The target is a DUF4329 domain-containing protein from Enterobacteriaceae.

Target sequence: TPTLFDPGQGRYITQDPTGLAGGLNPYVYALNPVSWTDPLGLEQFLFSNADEAGLFAIKMCNADSIENNLEYGGLICKKDENYFYTGPLKGNLAGVNPYKAACPDDSKRVGVYHTHGYFSDTEGNKVLKGNDAYDSLHFSPQDKSSADFFAKGEKEYSSYLGTPESTYLKYNPKTQKVSEMK

Starting minibinder: DLEEKLKDYDLYLNTRDGKTTEVEFDDIKDQIDQYVENDEGDVMLFLENDKGNYDYFVIAKRR

All structures and outcomes here are computed, and none has been confirmed by experiment.

## Position 38

When it comes to swapping the binder's asparagine 38 to proline, predicted binding gets far worse. Asn38, on the third strand, rests against the target's Phe149 and hydrogen-bonds to its backbone. The variant has no reliable placement on the target. Proline lacks the side-chain amide and fits strands poorly, and either could be responsible. The starting design stays.

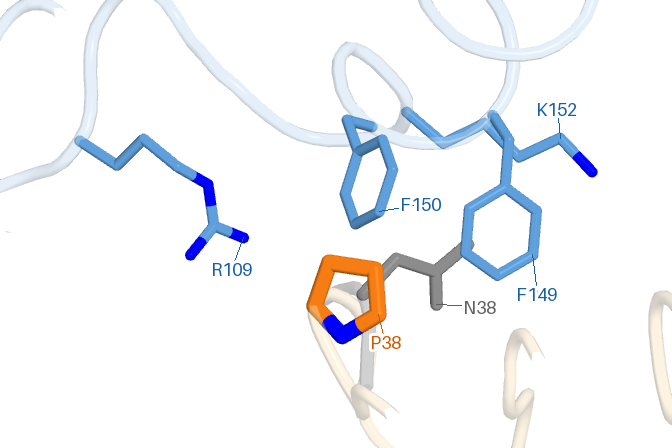
Asparagine 38 to proline near target Phe149 and Phe150, with the old side chain gray, the new one orange and target residues blue. The close-ups each come from a single predicted structure, whose polar contacts are dashed; the description keeps to bonds found in a majority of the models.

## Positions 14 and 33

The next variant takes asparagine 14 to serine and aspartate 33 to leucine. The predicted verdict is an impaired binder. Asn14, on the first strand, makes a backbone hydrogen bond to the target's Gln142, while Asp33, on the third, forms a salt bridge with the target's Lys100. Leucine cannot pair with that charge, but the variant's position is uncertain and neither swap is tested alone. Both are dropped.

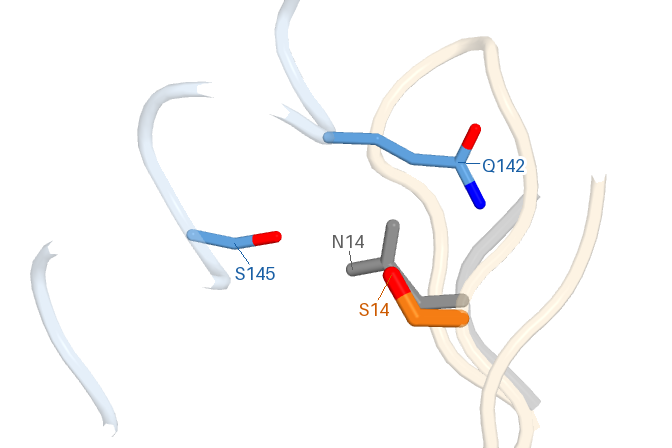
Asparagine 14 to serine, with target Gln142 and Ser145.

## Positions 36 and 37

If we introduce valine 36 to arginine and glutamate 37 to aspartate, we expect looser binding. Val36 sits against the target's Phe150, and Glu37 only grazes that ring and the target's Arg109. No dependable bound arrangement emerges. A long, charged arginine may suit this hydrophobic spot poorly, though Asp37 could contribute too. Neither swap is kept.

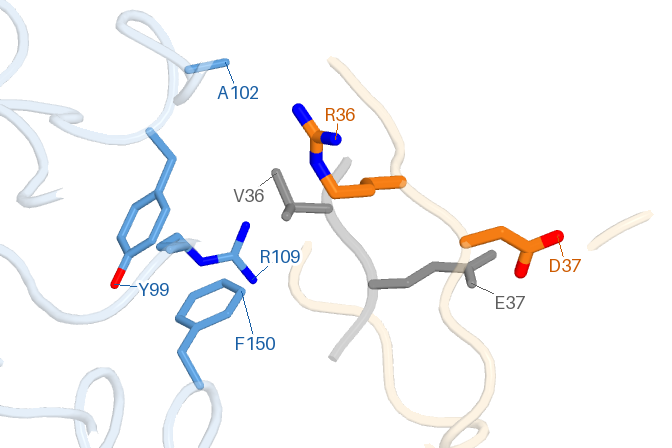
Valine 36 to arginine and glutamate 37 to aspartate, overlaid on the earlier design's pose beside target Tyr99, Arg109 and Phe150.

## Position 42

The binder with aspartate 42 to phenylalanine should bind far less avidly than the best design so far. Asp42, on the fourth strand, lies against the target's Phe149. Pairing two aromatic rings sounds attractive, yet this variant cannot be placed with confidence. There may be too little room for a second ring, and Asp42 stays.

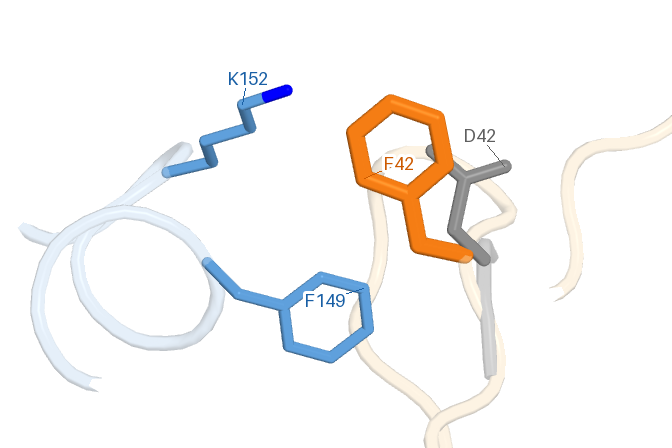
Aspartate 42 to phenylalanine, overlaid on the earlier design's pose near target Phe149 and Lys152.

## Position 57

When phenylalanine 57 to leucine is introduced, predicted binding declines sharply. Phe57, on the fifth strand, covers Gln142 and Ser146 on a target helix. Leucine is also hydrophobic, but shorter and branched, so it may fit that surface badly. The variant's placement is too uncertain to check this, and the swap is discarded.

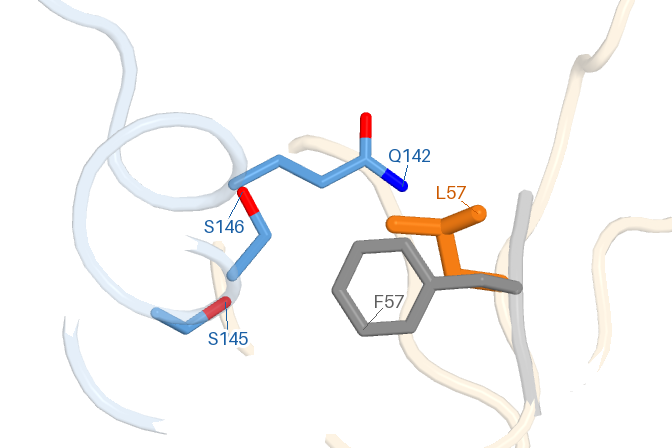
Phenylalanine 57 to leucine, overlaid on the earlier design's pose with target Gln142, Ser145 and Ser146.

## Position 34

For glutamine 34 to asparagine, the predicted binding outlook is strongly positive. Gln34, on the third strand, hydrogen-bonds to the target's Asn97 and the backbone of Tyr99, and leans on Lys100. Asn34, one carbon shorter, keeps only the bond to Asn97, while the binder's Asp33 now nestles against Lys100.

The shorter amide may let its neighbour settle closer, although the contacts do not fully explain so large a gain. This variant becomes the best design so far.

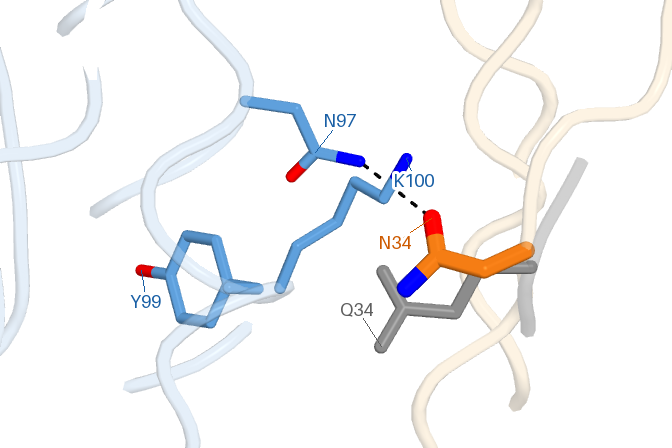
Glutamine 34 to asparagine, with target Asn97, Tyr99 and Lys100.

## Positions 17 and 38

With aspartate 17 to serine and asparagine 38 to serine, modelled binding gets much worse. Loop position 17 just brushes the target's Pro141 either way. Ser38 still touches the target's Phe149, but loses Asn38's hydrogen bond to that backbone and its contact with Phe150. The binder's Asn14 also loses its bond to Gln142.

Serine may be too short at 38. Together with the proline result, this suggests that the amide matters, though Ser17 is not ruled out. Both swaps are dropped.

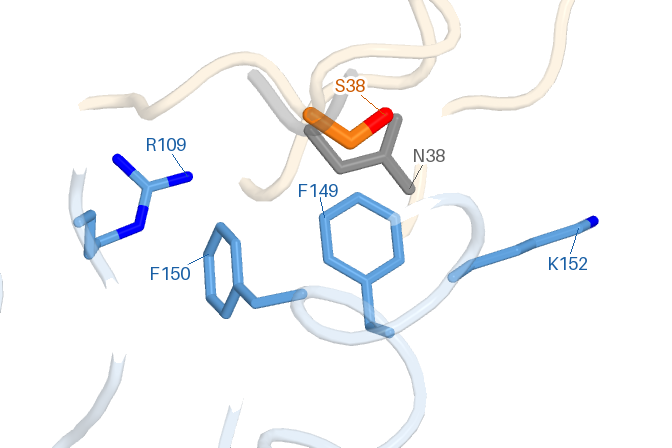
Asparagine 38 to serine, with target Arg109, Phe149, Phe150 and Lys152.

## Position 16

Next comes arginine 16 to tyrosine, and the predicted verdict is an equivalent binder. Arg16, in a loop, hydrogen-bonds to the backbone of the target's Ala94. Tyr16 gives that up and lies against the target's Gln142 instead. The new contact plausibly offsets the lost one, and Arg16 is retained.

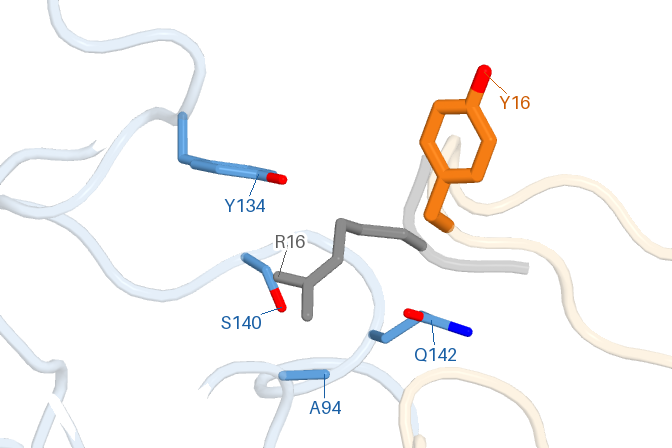
Arginine 16 to tyrosine, with target Ala94, Tyr134, Ser140 and Gln142.

## Position 37

If we swap glutamate 37 to leucine, we expect binding to hold steady. In the best design so far, Glu37 hydrogen-bonds to the target's Arg109 through its own backbone, and Leu37 does the same. A backbone bond needs no side-chain charge, which probably explains the tolerance. Glu37 stays.

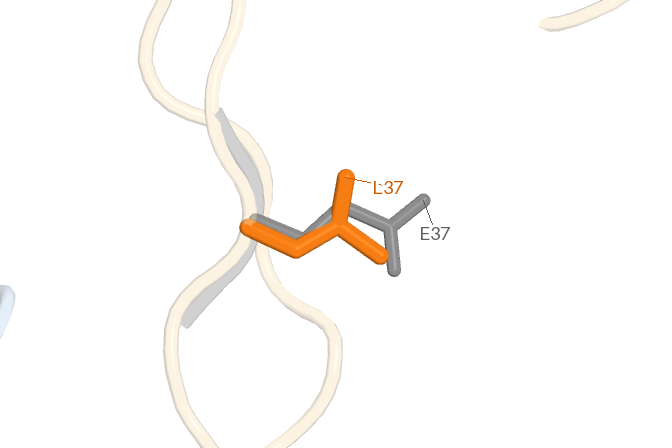
Glutamate 37 to leucine, with no target residue near enough to be drawn.

## Positions 36 and 55

The binder with valine 36 to phenylalanine and aspartate 55 to isoleucine should bind less avidly than the best design so far. Phe36 reaches the target's Tyr99 as well as Phe150. In a loop, Ile55 trades Asp55's backbone hydrogen bond to the target's Gln142 for contact with Val96, and the binder's Arg16 now touches the target's Tyr134.

Along the third strand, however, Asp33 loses its close fit against Lys100, Glu37 its bond to Arg109, and Asn38 its contact with Phe150. The larger ring may push this strand away, but the swaps cannot be judged separately. Neither is kept.

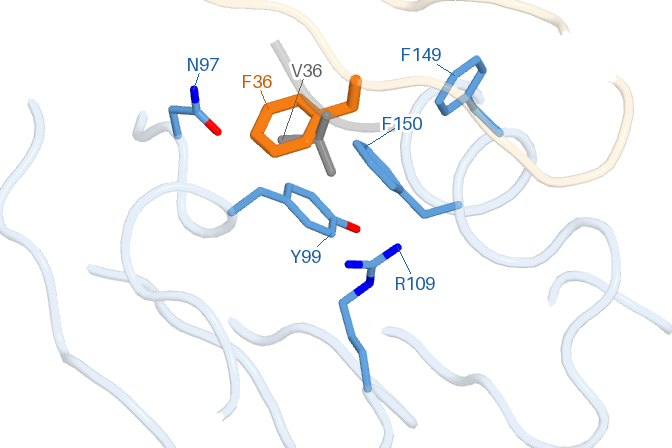
Valine 36 to phenylalanine, with target Tyr99, Arg109, Phe149 and Phe150.

## Positions 34 and 56

When asparagine 34 to glycine and tyrosine 56 to isoleucine are introduced, predicted binding declines steeply. Gly34 loses the hydrogen bond to the target's Asn97 and makes no lasting contact. The binder's Asp33 and Asn38 lose their close fits against Lys100 and Phe150, respectively. Position 56, on the fifth strand, only skims the target's Gln142 before and after.

Glycine removes the amide and may loosen the strand, though Ile56 could also disturb the fold. Both swaps are discarded.

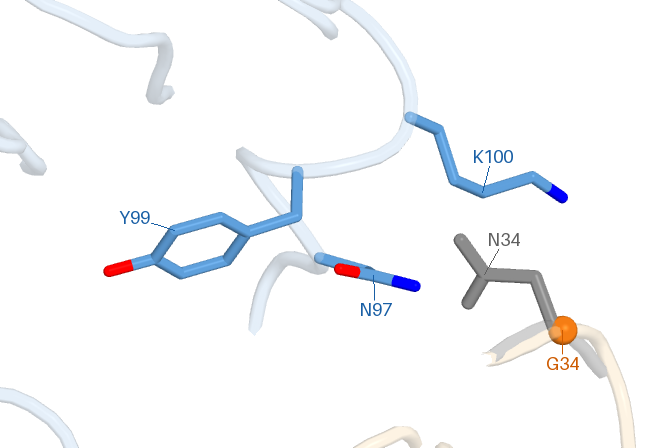
Asparagine 34 to glycine, with target Asn97, Tyr99 and Lys100.

## Positions 14 and 57

For asparagine 14 to methionine with phenylalanine 57 to methionine, the predicted binding outlook is positive. Met14 keeps the backbone hydrogen bond to the target's Gln142 and adds side-chain contact with Gln142 and Ser145. Met57 still covers Gln142 and Ser146, but gives up Phe57's contact with Ser145. The binder's Arg16 gains a backbone-to-backbone hydrogen bond with Gln142.

Long, flexible methionines may mould to this helix in a way that leucine at 57 cannot. The credit belongs to the pair, and both swaps enter the best design so far.

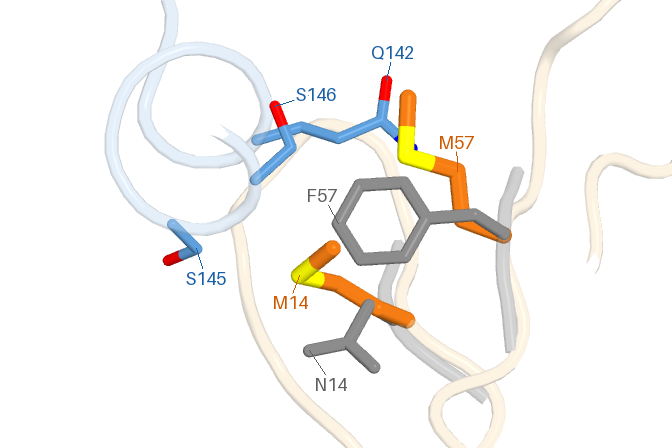
Asparagine 14 and phenylalanine 57, each to methionine, with target Gln142, Ser145 and Ser146.

## Positions 33 and 37

When it comes to aspartate 33 to alanine with glutamate 37 to valine, predicted binding gets far worse. Asp33 holds the target's Lys100 by a salt bridge and close contact, and Glu37's backbone bonds to Arg109. The variant finds no convincing placement. Because leucine is tolerated at 37 and both variants lacking Asp33 fare badly, the missing charge is the likelier cause, though neither isolates it. Both swaps are dropped.

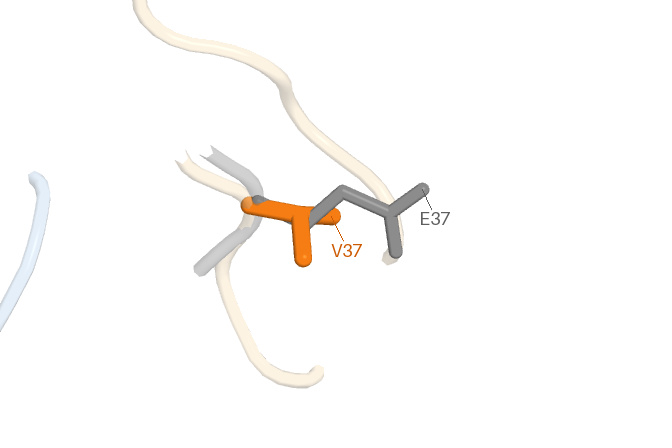
Glutamate 37 to valine, overlaid on the earlier design's pose, with no target residue near enough to be drawn.

## Position 18

For the glycine 18 to tryptophan variant, the predicted verdict is a severely impaired binder. Gly18, on the second strand, makes only glancing contact with the target's Pro141 and Gln142. With tryptophan, the bound arrangement becomes uncertain. The large ring may collide with the target, or the binder may need glycine's backbone flexibility here. Gly18 stays.

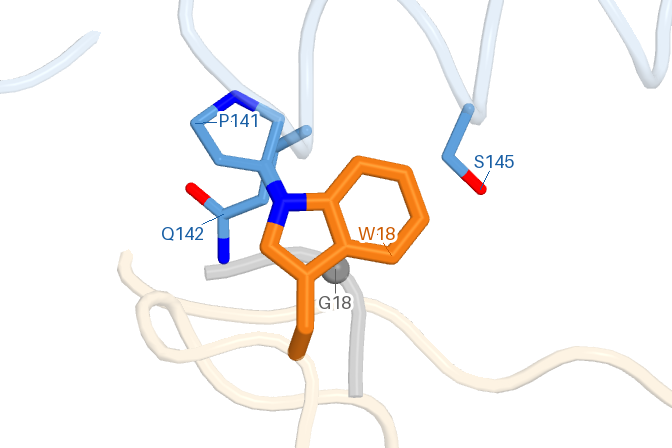
Glycine 18 to tryptophan, with target Pro141, Gln142 and Ser145.

## Positions 17 and 53

If we introduce aspartate 17 to glutamate and asparagine 53 to glutamate, we expect about the same binding. Glu17 brushes the target's Pro141 as Asp17 does, and Glu53 rests on the target's Ala94 as Asn53 does. Both loop positions seem to have room for a longer polar side chain, but the swaps are not carried forward.

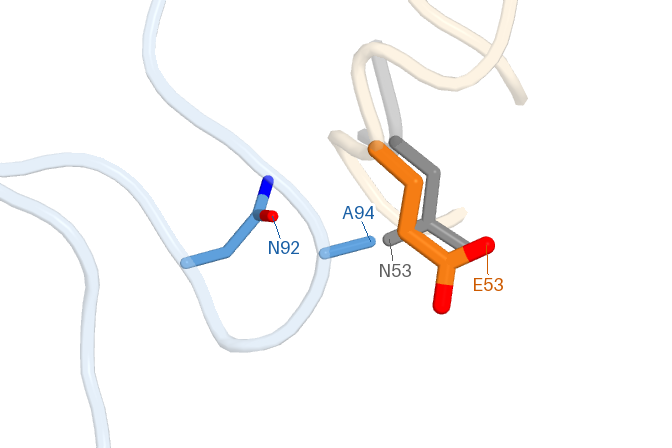
Asparagine 53 to glutamate, with target Asn92 and Ala94.

## What the target favors

The best design overall carries glutamine 34 to asparagine, asparagine 14 to methionine and phenylalanine 57 to methionine. It is predicted to bind far better than the starting design, with a confidently modelled interface.

Final sequence: DLEEKLKDYDLYLMTRDGKTTEVEFDDIKDQIDNYVENDEGDVMLFLENDKGNYDYMVIAKRR

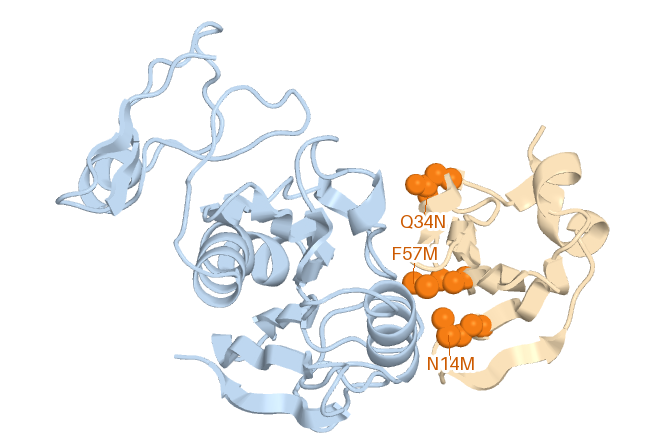
The final complex, with the target pale blue, the binder pale orange and the side chains that differ from the start as orange spheres.

The predictions favor a closely fitted third strand on the binder. That means a short amide at 34 for the target's Asn97, an amide at 38 for the backbone of Phe149, and probably an acid at 33 for Lys100 and a compact hydrophobic residue at 36 for Tyr99 and Phe150. The binder's Met44, Phe46 and Ile59 also cover the target's aromatic rings, though they are untested.

Against the target's Gln142, Ser145 and Ser146, the predictions favor paired methionines at binder positions 14 and 57, supported by backbone hydrogen bonds to Gln142. Positions 16, 17, 37 and 53 each tolerate at least one substitution.

The swaps to avoid, on these predictions, are proline at 38, leucine at 57 and large rings at 18 or 42. Evidence from paired swaps also argues against removing the charge at 33, glycine at 34, bulk at 36 and serine at 38.